# Designing a minibinder against an NTF2 family protein

The target is a nuclear transport factor 2 family protein from Marinilabiliaceae.

Target sequence: MMPQLNSNALREACGRDELIRKAAAQIIKDFAEFGFEVSFSGNVEGFYDEVFKQMKVHIVQIMGEHYSQFLNFLYRIDVTEGQVSVYQSEMGDASYEDALTELIIHREMKKVMIREYFKSQGPSQENDWTEISE

Starting binder: MTLKEILEKFIDKFFLKRRKIKSPEDYKELFEEFFEAIKELEKEYGIEIDTEDAVKFMVDLMLIFMPKEDREDFKEFVKELMKEYKEKNQ

The structures here are modeled, so every effect on binding is a prediction rather than a measurement.

## The first and third helices

What happens when the binder takes F15I, I47V and F57Y together? Predicted affinity decreases. Originally, F15 rests against the target's H106 and M109, I47 against its W129, and F57 against its S7 and L10. The variant has no reliable pose, so the cause stays open.

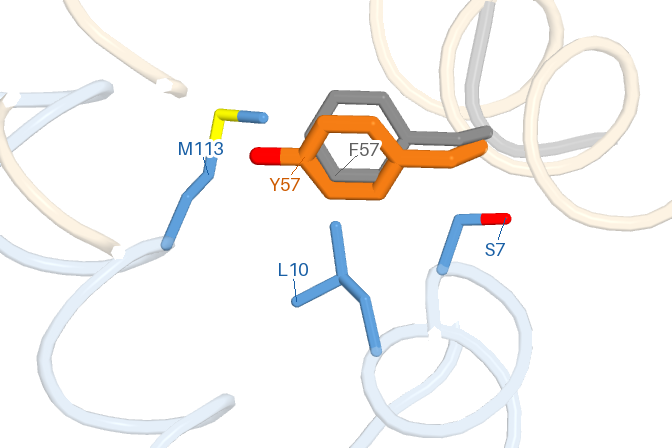
F57Y, overlaid on the earlier pose near S7, L10 and M113, with the old side chain gray, the new one orange and target residues blue. Throughout, dashed lines are the polar contacts of just the one model drawn; the description keeps to bonds found in a majority of the models.

How about K4Y and K20D, both in helix 1? The pair is predicted to weaken binding. K4 lies along the target's I114 and F118, while K20 forms a salt bridge with its E90. The new placement is uncertain, but aspartate could plausibly repel that glutamate.

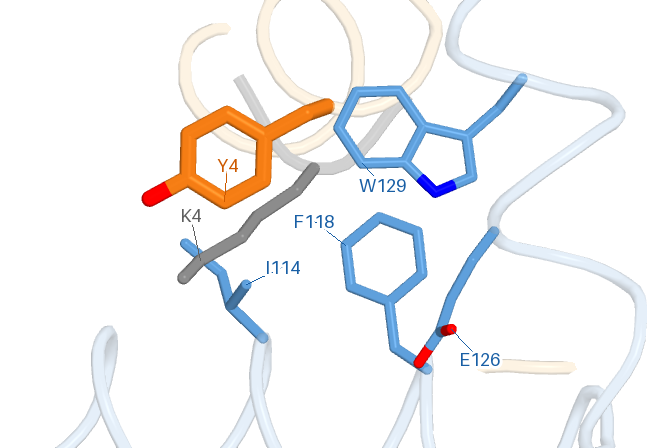
K4Y beside the target's I114, F118, E126 and W129.

Does the binder gain from I11T, R19I and D53Y? No, predicted affinity falls sharply. I11 nestles against the target's K110, M113 and I114, R19 pairs with its E102, and D53's backbone hydrogen-bonds to its S7. No dependable pose emerges, though losing both hydrophobic bulk and a charge partner may be costly.

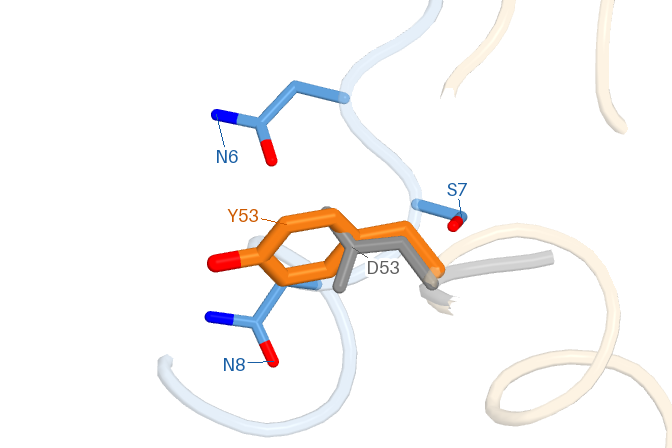
D53Y, overlaid on the earlier pose near the target's N6, S7 and N8.

## The start of helix 1

What do L3E and K75V do? They are predicted to strengthen binding greatly, and this becomes the working design. L3 touched the target's L5 and F118, whereas E3 lies against its Y117 and hydrogen-bonds to it, something leucine's side chain cannot do. The binder shifts, bringing F57 onto Y117 too. Position 75, in helix 4, makes no lasting target contact either way, so E3 is the more visible explanation, though this step cannot separate the two.

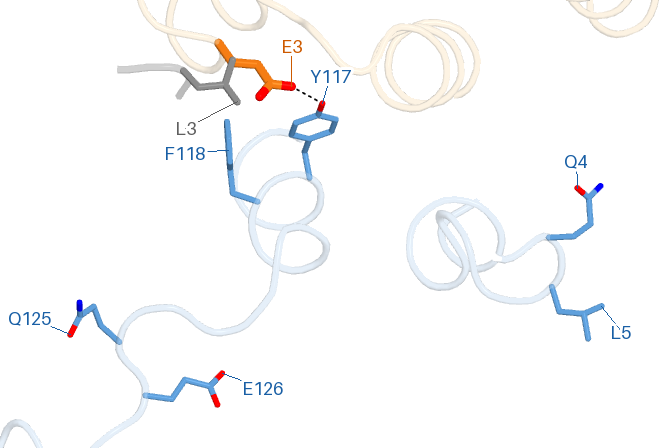
L3E among the target's Q4, L5, Y117 and F118.

## Around binder position 64

Can the working design accommodate K4L, L16Q and I64R? The trio is predicted to be very harmful. L16 normally meets the target's Y87 and E90, and I64, in helix 3, fits against its L19, I20 and M109. The variant cannot be placed with confidence, but arginine seems a poor match for that oily patch.

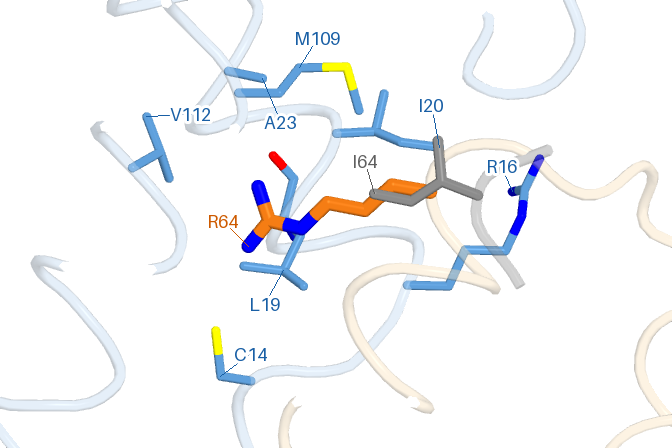
I64R, overlaid on the earlier pose near the target's R16, L19, I20 and M109.

What about K17H with I64V? Predicted affinity drops steeply. H17 only grazes the target's E90, where K17 had no steady partner. In a shifted pose, V64 leaves the L19 patch for the target's L10. Either mutation could be behind the move.

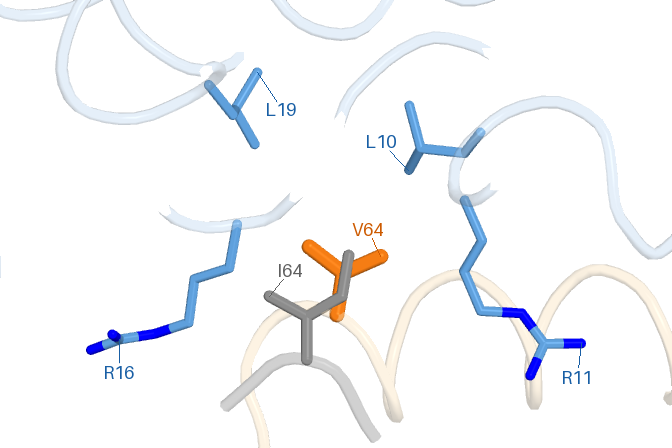
I64V near the target's L10, R11, R16 and L19, with the old binder overlaid on the new pose.

How do K4M, E52N and I64W fare? They are predicted to weaken binding substantially. M4 keeps the lysine's partners, and position 52 stays clear of the target. W64 reaches the target's L10, A13, M113 and E116 and hydrogen-bonds to its C14 backbone, but abandons I20 and M109. The binder docks differently, perhaps because tryptophan is too large for the original site.

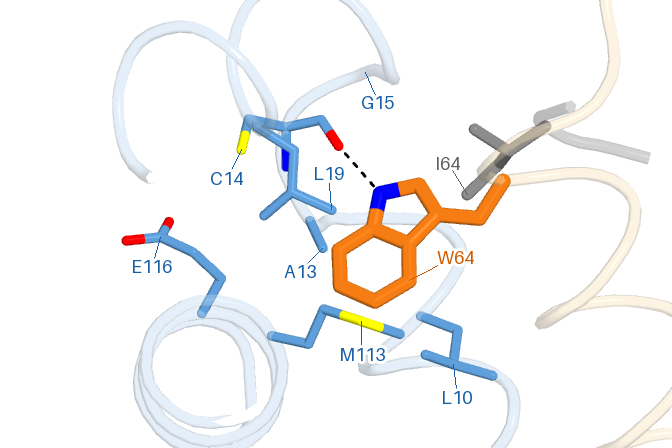
I64W among the target's L10, A13, C14, L19, M113 and E116, with the old binder overlaid on the new pose.

## The target's Y117 and H106 surfaces

What if T2N accompanies E3L, which restores the starting leucine? Predicted affinity decreases markedly. Position 2 has no stable contact before or after. L3 touches the target's Y117 and F118, but the hydrogen bond disappears and F57 slips off Y117. This supports a role for the glutamate, although T2N may contribute.

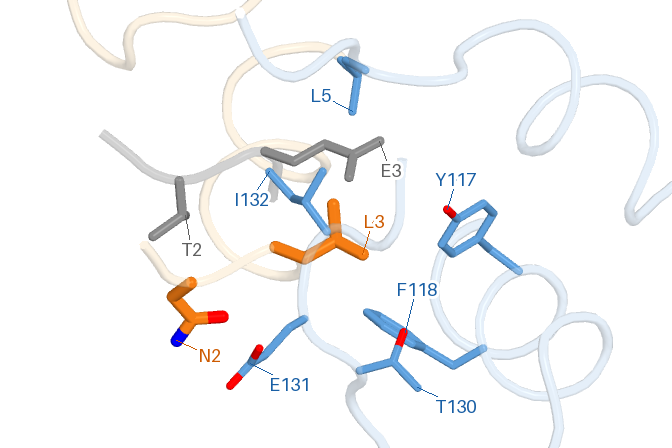
E3L and T2N near the target's L5, Y117 and F118.

Are E8Q, K20R and F57E useful? Together they are predicted to be very harmful, and they yield no trustworthy pose. E8 had lain against the target's K110 and I114, K20 had paired with its E90, and F57 had covered its M113 and Y117. Putting a charge in place of that ring is a reasonable suspect.

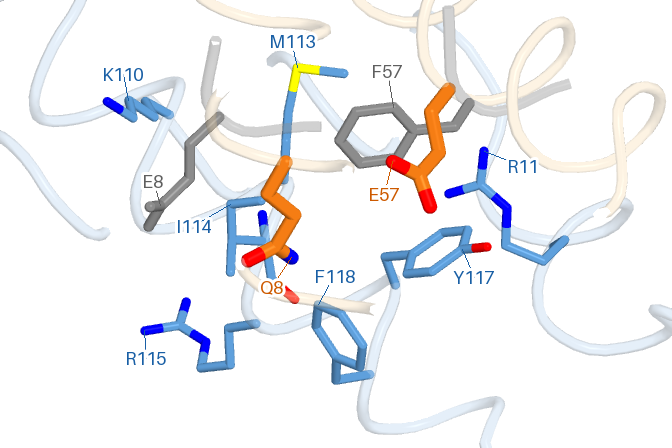
F57E and E8Q, overlaid on the earlier pose near the target's K110, M113, I114 and Y117.

Where do F15L, D60N and I64V lead? To a large decrease in predicted affinity. L15 keeps the target's H106 but loses M109, and N60 trades its G15 and L19 for a hydrogen bond to the C14 backbone. V64 stays on the hydrophobic patch, yet the shifted binder loses K20's salt bridge and F57's hold on Y117.

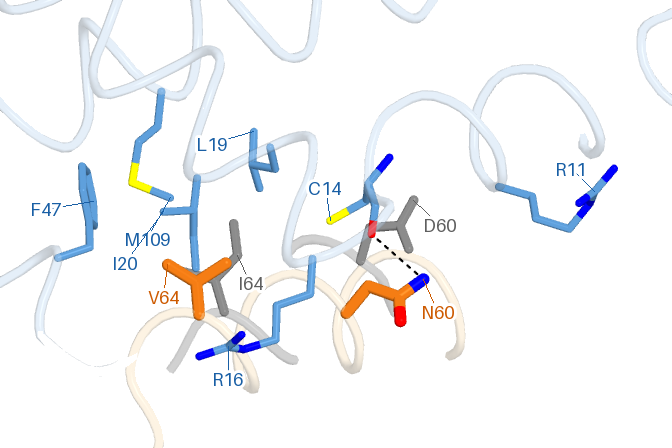
I64V and D60N near the target's C14, R16, L19, I20 and M109.

And F15L alongside K4R? This pair is also predicted to weaken binding greatly. R4 retains the target's F118 but not I114. L15 gains a backbone hydrogen bond to H106, but again misses M109, and K20's salt bridge breaks again. The phenyl ring may help hold helix 1 in place.

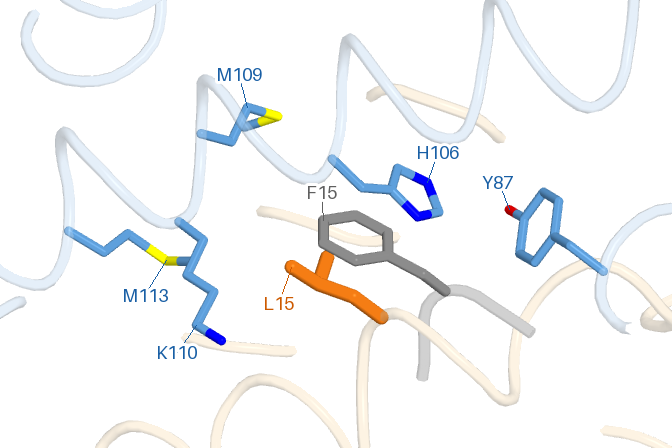
F15L beside the target's H106, M109, K110 and M113.

## Along helix 1

What comes of K4F, R19H and K68A? Predicted affinity decreases. F4 keeps the lysine's neighbors, and A68 gives up only a faint touch on the target's E45. H19 still meets the target's M91, but its link to E102 changes from a salt bridge to a hydrogen bond, while binder R18 loses its bond to H106. A mostly neutral histidine may be a poor substitute beside an acid.

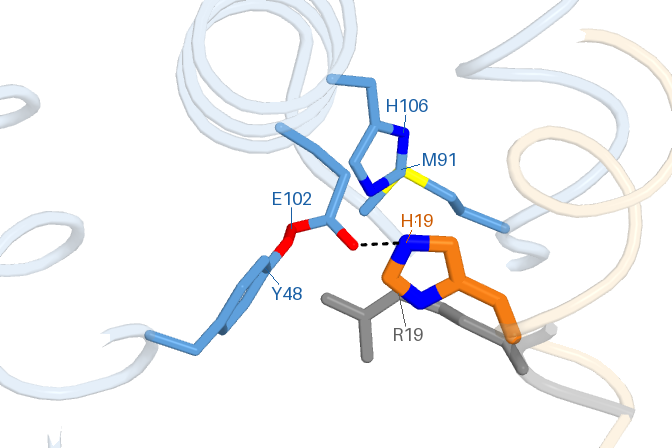
R19H near the target's Y48, M91, E102 and H106.

How does the binder respond to E3L, R18Y and D73K? The combination is predicted to be strongly harmful. L3 leaves the target's Y117 for F118 and W129. Y18 finds no steady partner, whereas R18 hydrogen-bonded to the target's Y48 and H106 and paired with E102. Position 73 stays off the interface, so the lost polar bonds are the likelier cause.

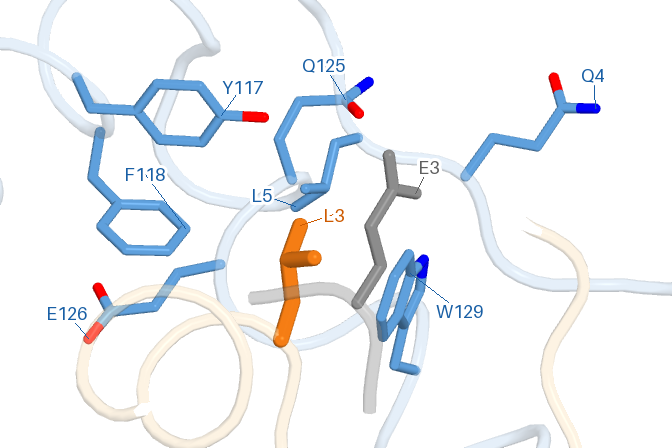
E3L near the target's L5, Y117, F118 and W129, with the old binder overlaid on the new pose.

## The adjoining faces of helices 1 and 3

Can F15M and F57I stand in for the phenylalanines? Predicted affinity falls a long way. M15 preserves contact with the target's H106 and M109, but I57 loses M113 and merely brushes Y117. R18 also loses its bond to Y48. Flat aromatic rings may suit these surfaces better.

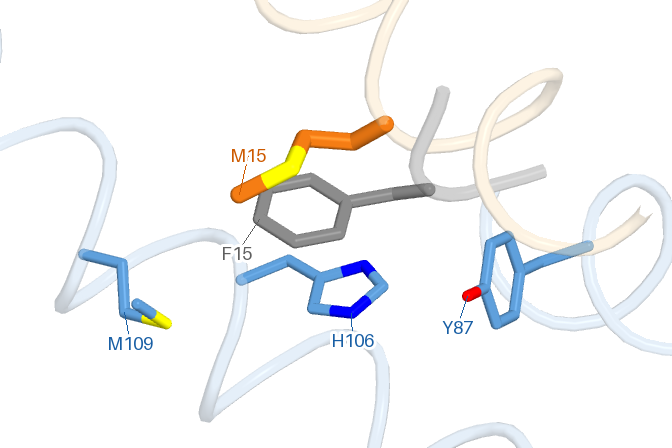
F15M beside the target's Y87, H106 and M109.

What is the effect of D53P, A54V and I64V, all in helix 3? They are predicted to be helpful, and all three enter the working design. P53 rests on the target's Y117 as aspartate did, and V54, like alanine, only skims it. V64 keeps L19, I20 and M109, while a shift brings binder I11 back onto the target's M113. These contacts hardly explain the gain. I64V also appeared in two losing steps, so its company seems to matter.

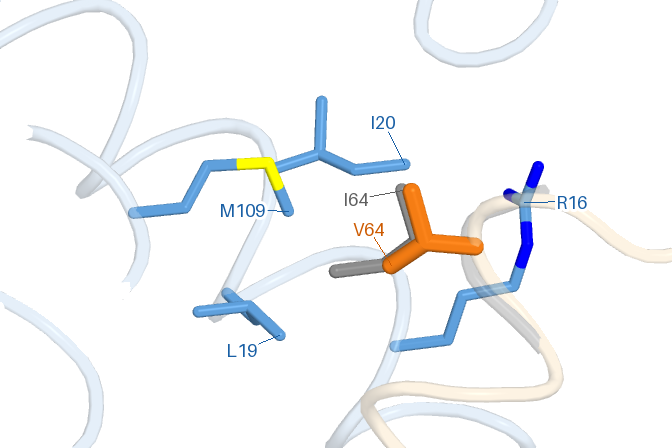
I64V against the target's R16, L19, I20 and M109.

What follows from I11M, P53F and E72Y? Binding is predicted to weaken severely. M11 keeps the target's K110 but loses M113 and I114, and position 72 stays out of contact. F53 extends from Y117 to F118, while binder E3 and L7 both come off Y117. The new ring may crowd them, or methionine may seat the helix less well.

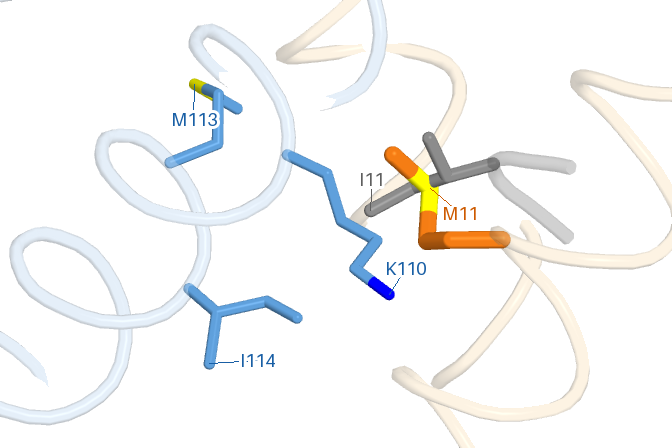
I11M near the target's K110, M113 and I114.

## The whole interface

The best design carries L3E, D53P, A54V, I64V and K75V. Its modeled interface is confident, and its predicted affinity is far above the starting binder's.

Final binder: MTEKEILEKFIDKFFLKRRKIKSPEDYKELFEEFFEAIKELEKEYGIEIDTEPVVKFMVDLMLVFMPKEDREDFVEFVKELMKEYKEKNQ

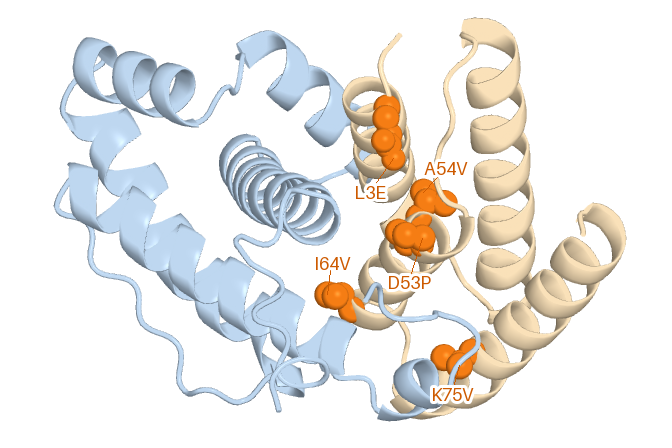
The final complex, with the target pale blue, the binder pale orange and side chains that differ from the start as orange spheres.

Because every step combines mutations, preferences at single positions remain inferences. The predictions favor surrounding the target's Y117 with a hydrogen-bonding glutamate at binder position 3 and nonpolar side chains at 7, 53 and 57. They also favor isoleucine at 11 against M113 and I114, phenylalanines at 15 and 57, and a compact, branched hydrophobe at 64 against L19, I20 and M109.

Around that core, the favored designs keep complementary charges: binder D12 for the target's K110, R18 and R19 for E102, K20 for E90, and R71 for E45. Every step that replaces binder K4 lowers predicted affinity, so lysine is the safer choice there. The predictions argue against bulky or charged residues at 64, large aromatics at 53, replacing either phenylalanine, and giving up the arginines that face E102.